The binder covers a patch of Cu-Zn superoxide dismutase from Pseudomonadota that is built mostly from loops, where glycines and a proline lie among polar and charged side chains.

Target sequence: MKQLAIGLAVLGLMAGCASNTGSTARTADSAMAASAVLAPKSGSTVQGSVKLVQQGDNRVAMAVDISGLPANGMFGFHVHEKGDCSSPDGNSAGGHFNPTGQQHGDPRSGAHHAGDIPMLQSDANGKAVGSIVLSGVTLTPGPTSLVGHALIVHAGKDDYKTQPTGNSGGRIACGVIVAN

The starting minibinder, 65 residues long: QEYEEKLVYETKNYKLFLVKDDGIFYMMIYDKNKKIYILTVSIYSEEEIKKKEEKGKKLIKILEQ

Modelled complex:
Amino acid sequence: MKQLAIGLAVLGLMAGCASNTGSTARTADSAMAASAVLAPKSGSTVQGSVKLVQQGDNRVAMAVDISGLPANGMFGFHVHEKGDCSSPDGNSAGGHFNPTGQQHGDPRSGAHHAGDIPMLQSDANGKAVGSIVLSGVTLTPGPTSLVGHALIVHAGKDDYKTQPTGNSGGRIACGVIVAN
Amino acid sequence: QEYEEKLVYETKNYKLFLVKDDGIFYMMIYDKNKKIYILTVSIYSEEEIKKKEEKGKKLIKILEQ
């Protein structure tokens, strides 16, 4: 069942009858919500889940629940262009998702990659739990859709200005964003 | 965290850089007057570098008009 629930409610399963419209309807529903399972990279212990829900035309709500981070730290966090977490170091995911060709920056103000996200902040237990709304991106089909790209947690801070990556360091977790 | 840059083309108002950062190549246009990068494009194969360089030069020539 692909829709959060928001969505984790599996309304379609209970109602069965709607399935005769086929995959087109399910594809549209799936484009309204997505998720990623983050697995460790580069020998780290970092892992977790990310839930994404479309809010309006060009806004996506993102909720993170990530653990195994160094305690009380800050970590770069980006959507990368290739939905490919197969390499042990996470480099198979390529560079930041940047369909508009802008420079790297702070996603809360100014020019930035579509894939730029505010840094993760871990608590004393090495957990990052929180939510943010991203602007200028979608889960519905289009040039700024996040679906099919990879989320990556970096080992270092994102300085929000060094080009092209914010000097965020190596990749310590990776997961592909898949439609629900 | 290997960062390398090479200036590959320059006009009065713009610079075109080939950048390698963390194993990935980028073609980047720097606006000398605004002191910002106005275009960044990732390159995933060495055979595409020349093509992206030519596109970058073409864009700069248009911007200078």
């Amino acid at each position: 069942m692909k829709q959060l629930a928001i969505g984790l409610a599996v309304l379609g399963l209970m109602a069965g009858c709607a399935s005769n419209t086929g995959s087109t309807a399910r594809t549209a529903d799936s484009a309204m919500a997505a998720s990623a399972v983050l697995a460790p990279k580069s020998g780290s212990t970092v892992q977790g889940s990310v839930k994404l829900v479309q809010q309006g035309d060009n806004r996506v709500a993102m909720a993170v629940d990530i653990s195994g981070l160094p305690a009380n730290g800050m970590f770069g966090f980006h959507v990368h262009e290739k939905g490919d977490c197969s390499s042990p170091d996470g480099n198979s995911a390529g560079g930041h998702f940047n369909p508009t060709g802008q420079q790297h920056g702070d996603p809360r103000s100014g020019a930035h990659h579509a894939g730029d996200i505010p840094m993760l902040q871990s608590d004393a237990n090495g957990k990052a739990v929180g939510s943010i709304v991203l602007s200028g991106v979608t889960l519905t089909p289009g040039p700024t859709s996040l679906v099919g790209h990879a989320l990556i947690v970096h080992a270092g801070k994102d300085d929000y200005k060094t080009q092209p990556t914010g000097n965020s360091g190596g990749r310590i977790a990776c997961g592909v964003i898949v439609a629900n | 965290q290997e960062y390398e840059e090479k200036l590959v083309y320059e006009t009065k108002n713009y610079k075109l850089f080939l950048v390698k950062d963390d194993g990935i190549f980028y073609m980047m246009i720097y606006d000398k007057n605004k002191k910002i990068y106005i275009l960044t494009v990732s390159i995933y194969s060495e055979e595409e570098i020349k093509k992206k360089e030519e596109k970058g030069k073409k864009l700069i020539k248009i911007l200078e008009q």

All structures and binding effects here are computed predictions, not experimental measurements.

At the start, the binder's Asp21 and Tyr26 rest on target Pro164, and its Ile24 and Tyr44 on target Gly94. Its fourth strand makes backbone hydrogen bonds to target Asn98, Gly101 and Gln103. Each trial edits the best design so far and is compared with it. Residues belong to the binder unless marked as the target's.

Trial 1 puts methionine in place of Ile24 and threonine in place of Ser42. Predicted binding improves, and both edits are kept. On the third strand, Met24 retains the contact with target Gly94 and adds target Asn91, plausibly through its longer reach. Position 42 only grazes the target before and after, but the two effects cannot be separated.

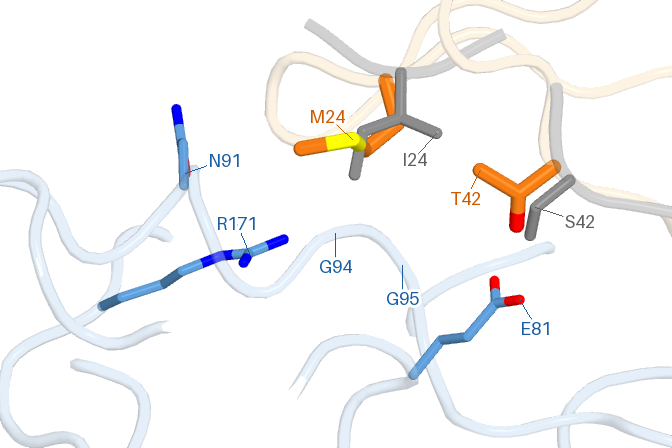
Methionine in place of Ile24 and threonine in place of Ser42 near target Glu81, Asn91 and Gly94, with old side chains gray, new ones orange and target residues blue. Each close-up shows one of several predicted models, with close polar atoms joined by dashes; the discussion ignores those that don't recur across predictions.

Trial 2 puts serine in place of Asp21, glutamate in place of Thr40 and phenylalanine in place of Tyr44. The set is predicted to enhance affinity and is carried forward. Ser21 preserves a hydrogen bond to target Thr165. Position 40 trades a backbone bond with target Gly101 for a hydrogen bond and packing with target His113, a suitable partner for a carboxylate. Phe44 gives up tyrosine's hydrogen bonds but still lies against target Lys82 and Gly94. Elsewhere, Tyr3 meets target Thr162, and Asp22 exchanges its salt bridge with target Arg171 for a bond to the backbone of target Gly169.

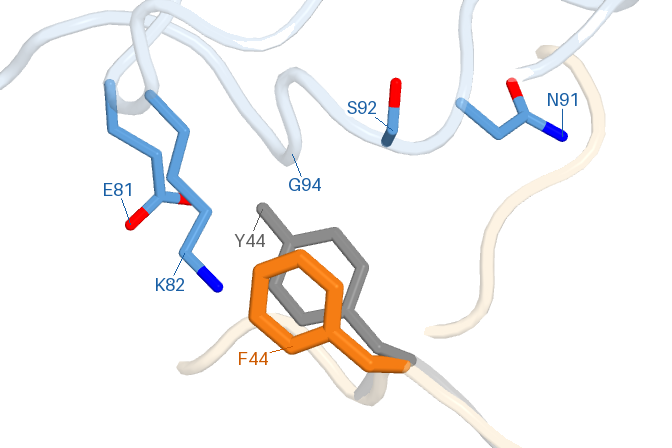
Phenylalanine in place of Tyr44 near target Glu81, Lys82 and Gly94, with the old binder laid onto the new pose.

Trial 3 puts arginine in place of Met24, leucine in place of Tyr37, aspartate in place of Glu40 and isoleucine in place of Thr42. The binder's modelled hold is far weaker, and the edits are dropped. No reliable pose emerges, so only the old contacts offer clues. Isoleucine, for example, lacks the hydroxyl with which Thr42 can now bond to target Glu81.

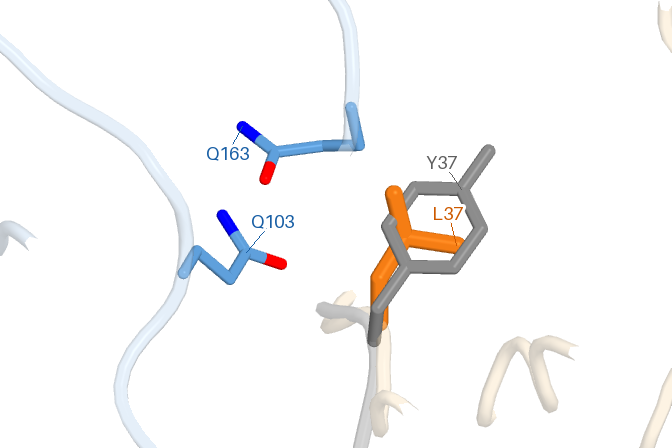
Leucine in place of Tyr37, laid onto the earlier pose near target Gln103 and Gln163.

Trial 4 puts glutamate in place of Met24 and glycine in place of Thr42. Predicted binding weakens sharply, and the binder's placement becomes uncertain. Glycine removes the side chain that met target Glu81 and Gly94 and may loosen the strand, while glutamate brings charge where methionine touched target Asn91.

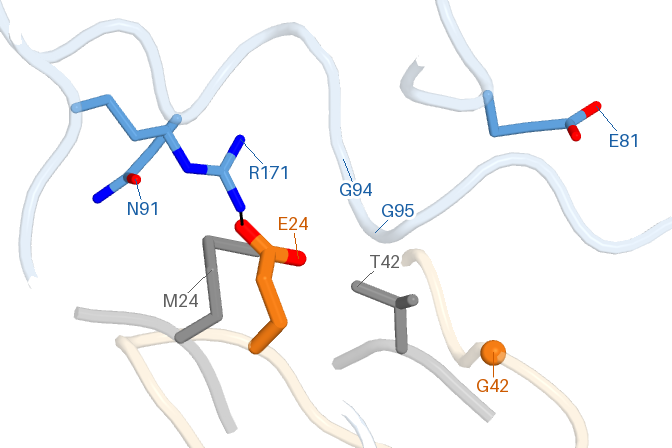
Glutamate in place of Met24 and glycine in place of Thr42, near target Glu81, Asn91 and Gly94.

Trial 5 puts tyrosine in place of Gln1, valine in place of Met28, lysine in place of Ile36 and isoleucine in place of Leu59. The combination is computed to raise affinity and is kept. Gln1 had no lasting contact, whereas Tyr1 lies against target Ala155, Gly156 and Gly169 and bonds to the alanine's backbone. Val28 loses target Gln163 but keeps target Pro164, which Val19 now also touches. Lys36 only brushes the target, and Ile59 makes no steady contact. The new ring is a likely contributor, though it is not tested alone.

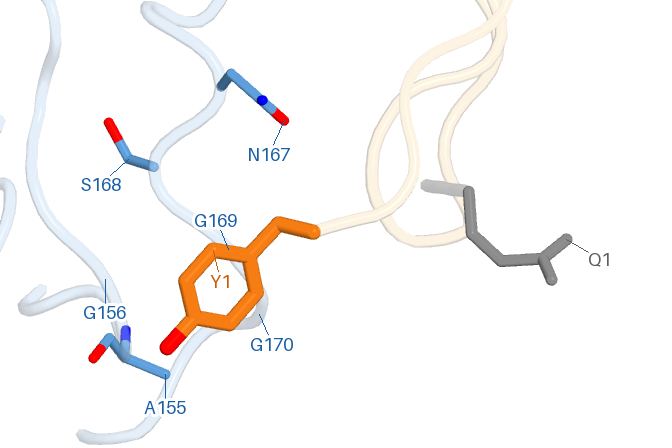
Tyrosine in place of Gln1 near target Ala155, Gly156 and Gly169, with the old binder laid onto the new pose.

Trial 6 puts glycine in place of Ser21, asparagine in place of Met24, leucine in place of Val28 and proline in place of Glu40. The expected hold is much weaker, with no dependable pose. The side chains that bonded to target Thr165 and His113 are gone, and both glycine and proline tend to destabilize strands.

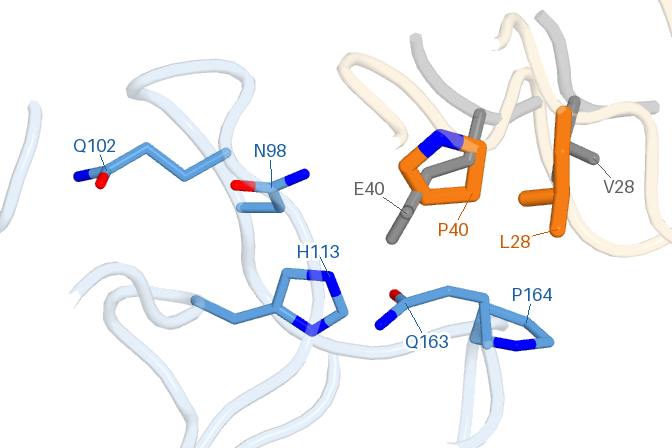
Proline in place of Glu40 and leucine in place of Val28, near target His113 and Pro164.

Trial 7 puts aspartate in place of Tyr1, leucine in place of Glu2 and glutamine in place of Met24. Predicted binding falls steeply, and the new contacts are unresolved. Glu2 hardly touched the target, so likelier causes are the loss of the ring beside target Ala155 and a more polar side chain beside target Gly94.

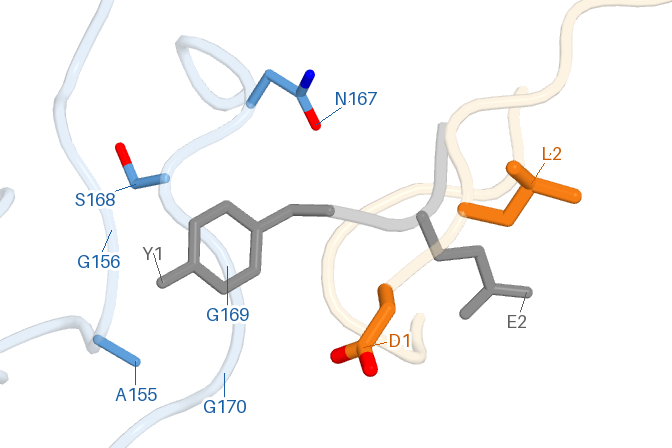
Aspartate in place of Tyr1 and leucine in place of Glu2, near target Ala155, Gly156 and Asn167.

Trial 8 puts leucine in place of Val19, valine in place of Tyr26 and leucine in place of Ile38. These edits are predicted to reduce affinity greatly and leave no trustworthy pose. Tyr26 covered target Pro164 and Thr165 and bonded to target Arg171. Valine is probably too small to fill that space.

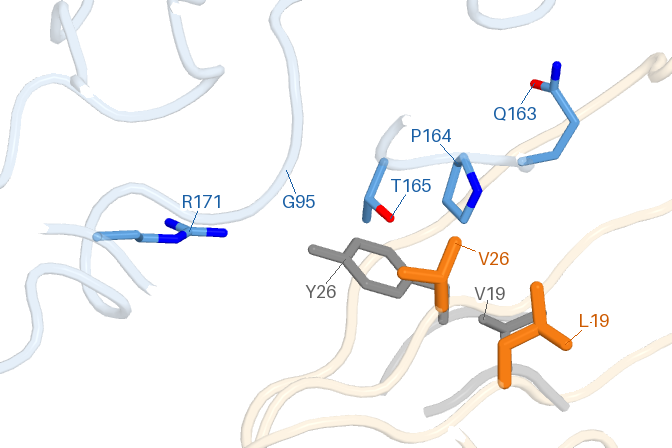
Valine in place of Tyr26 and leucine in place of Val19, laid onto the earlier pose near target Pro164, Thr165 and Arg171.

Trial 9 puts asparagine in place of Tyr1, isoleucine in place of Asp22, lysine in place of Tyr37 and isoleucine in place of Phe44. The computed hold is far weaker, and the binder has no settled position. Three interface rings disappear along with the aspartate that bonded to target Gly169, so no single loss can be blamed.

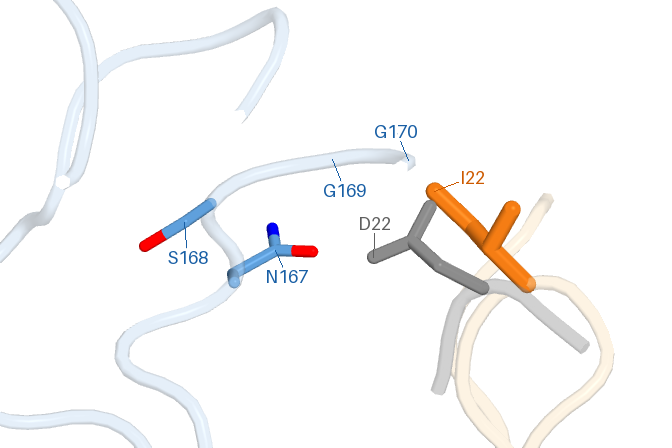
Isoleucine in place of Asp22, laid onto the earlier pose near target Ser168 and Gly169.

Trial 10 puts glycine in place of Met24, lysine in place of Glu40 and tryptophan in place of Phe44. Modelled binding is greatly weakened, without a clear pose. Glycine cannot reproduce methionine's packing, lysine reverses the charge facing target His113, and tryptophan may be too bulky beside target Lys82.

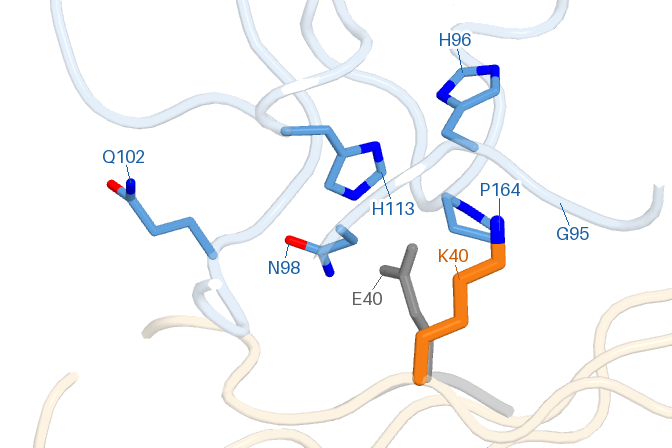
Lysine in place of Glu40, laid onto the earlier pose near target His113 and Pro164.

Trial 11 puts valine in place of Tyr1, histidine in place of Ile38 and arginine in place of Thr42. The prediction is a large loss of affinity, with the docking left in doubt. The terminal ring is removed, and arginine may not fit where the small threonine bonded to target Glu81 and Gly95.

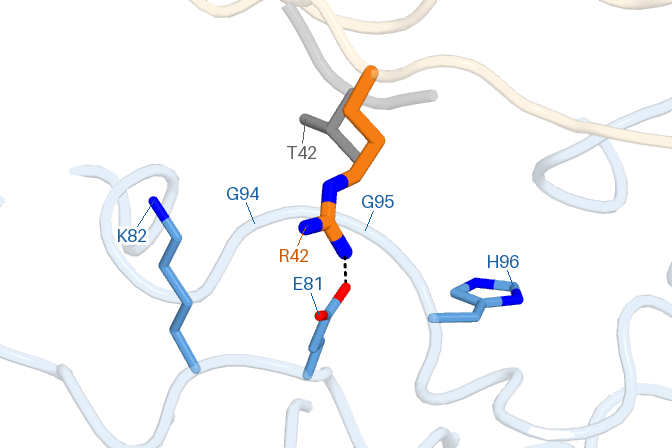
Arginine in place of Thr42, near target Glu81, Gly94 and Gly95.

Trial 12 puts lysine in place of Glu4 and aspartate in place of Asn13. The predicted hold is weaker. Neither position steadily touches the target, before or after. Tyr1 leaves target Ala155 and Gly156 and meets target Gly170, while Asp22 gains a bond to target Thr165. The effect appears indirect, and the contacts do not reveal its origin.

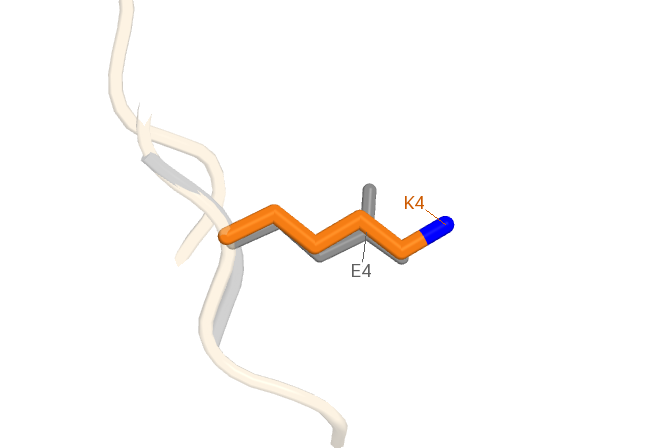
Lysine in place of Glu4, with no target residue close enough to be drawn.

Trial 13 puts lysine in place of Glu5, phenylalanine in place of Tyr26 and valine in place of Ile29. Computed binding improves on the design from trial 5, and all three edits are kept. Phe26 loses the hydrogen bond to target Arg171, stays on target Pro164 and Thr165, and adds target Gly95. This suggests that the ring matters more than its hydroxyl, although Lys5 and Val29 may contribute without steady contacts.

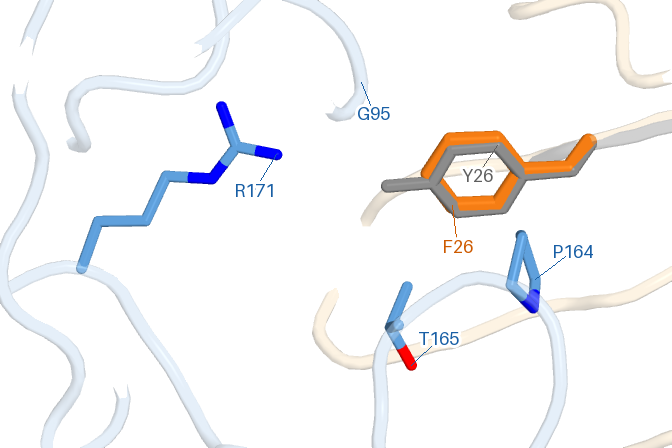
Phenylalanine in place of Tyr26, near target Gly95, Pro164, Thr165 and Arg171.

Trial 14 puts glutamate in place of Asp22, phenylalanine in place of Gly23, leucine in place of Ile38 and lysine in place of Glu40. The set is expected to lower affinity severely and yields no reliable complex. Lysine again replaces the carboxylate facing target His113, and the larger loop residues may disturb the bond to target Gly169.

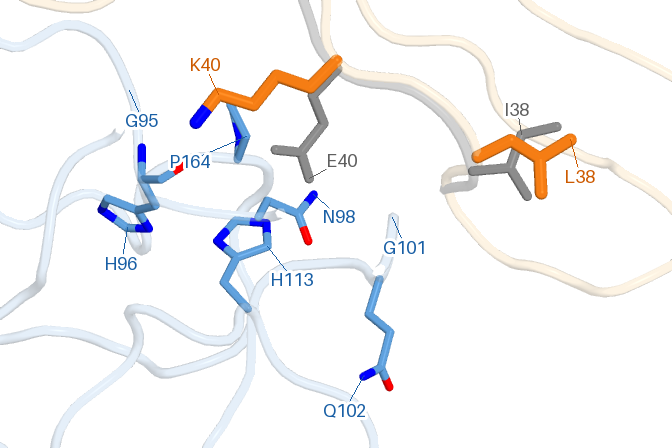
Lysine in place of Glu40 and leucine in place of Ile38, laid onto the earlier pose near target Gly101 and His113.

Trial 15 puts tyrosine in place of Gly23 and arginine in place of Ile38. The modelled hold is much weaker and the pose uncertain. The old residues only skimmed target Asn91 and Gly101, so lost contacts explain little. The binder's loop may need glycine's backbone flexibility, or either large side chain may crowd the interface.

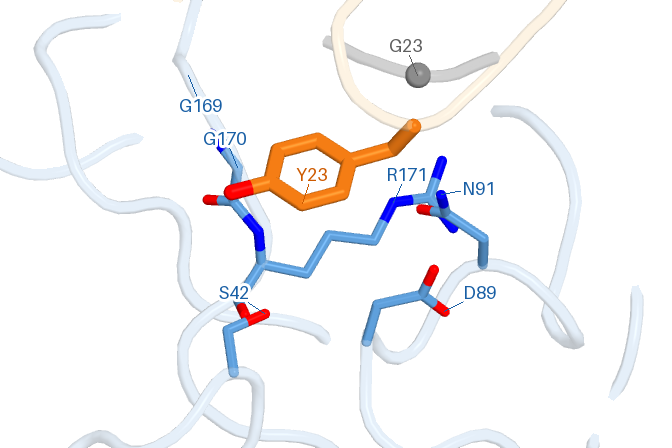
Tyrosine in place of Gly23, laid onto the earlier pose near target Asn91 and Arg171.

Trial 16 puts tryptophan in place of Tyr3, leucine in place of Tyr37, isoleucine in place of Glu40 and arginine in place of Phe44. Predicted binding drops far below that of the best design so far, with no convincing placement. Both tyrosines touched target Gln163, Glu40 bonded to target His113 and Phe44 covered target Gly94, so several contacts probably suffer together.

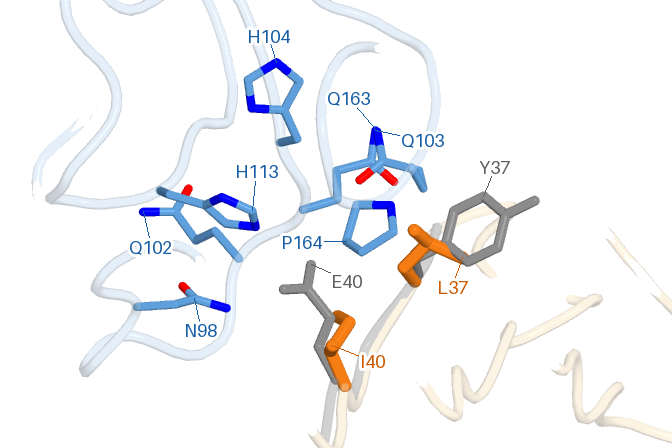
Isoleucine in place of Glu40 and leucine in place of Tyr37, laid onto the earlier pose near target Gln103, His113 and Gln163.

Trial 17 puts leucine in place of Tyr3 and aspartate in place of Gly23. The pair is computed to reduce affinity strongly. Leu3 loses tyrosine's packing against target Thr162 and Gln163 and its bond to the latter's backbone. Tyr1 also slips off target Ala155 and Gly156. Asp23 still only grazes the target, and new bonds from Asp22 to target Thr165 and Ser168 apparently do not compensate.

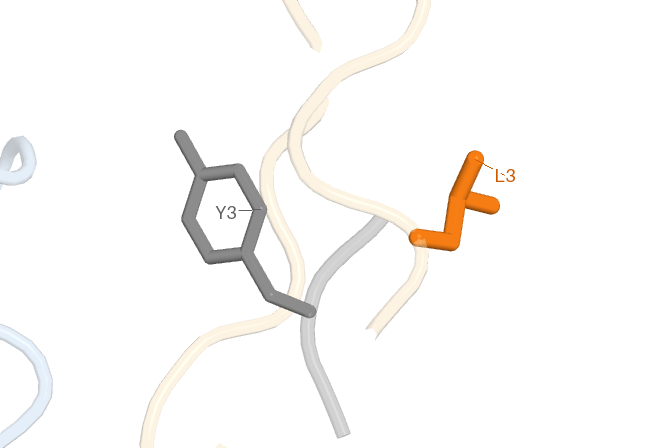
Leucine in place of Tyr3, with the old binder laid onto the new pose and no target residue close enough to be drawn.

The best design overall comes from trial 13 and also carries the edits of trials 1, 2 and 5. Its interface is confidently modelled, and its predicted binding is far better than at the start.

Final sequence: YEYEKKLVYETKNYKLFLVKSDGMFFMVVYDKNKKKYILEVTIFSEEEIKKKEEKGKKIIKILEQ

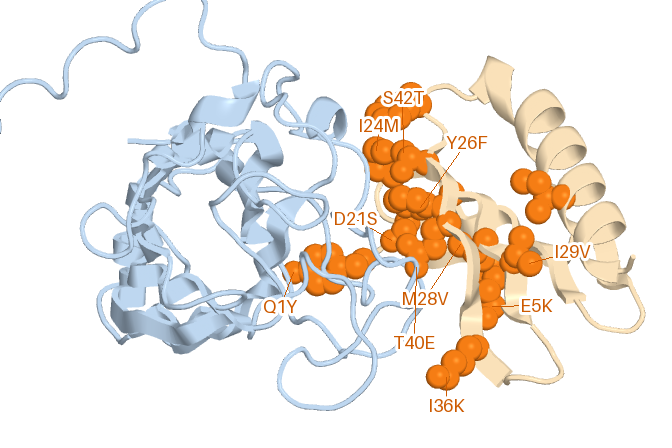
The whole final complex, with the target pale blue, the binder pale orange and side chains that differ from the start as orange spheres.

The predictions favor a nonpolar center, with Phe26, Val19 and Val28 gathered around target Pro164, and with Met24 and Phe44 against target Gly94. Around it they favor tyrosines: Tyr1 at target Ala155, Tyr3 at target Thr162 and Gln163, and Tyr37 at target Gln103. The preferred polar partners are small hydroxyl residues, Ser21 for target Thr165 and Thr42 for target Glu81, and carboxylates, Asp22 for target Gly169 and Glu40 for target His113. They disfavor removing the interface rings, replacing Gly23, putting a polar residue or glycine at position 24, putting lysine or proline at position 40, and losing the hydroxyl at position 42. Because every trial combines edits, each preference remains an inference.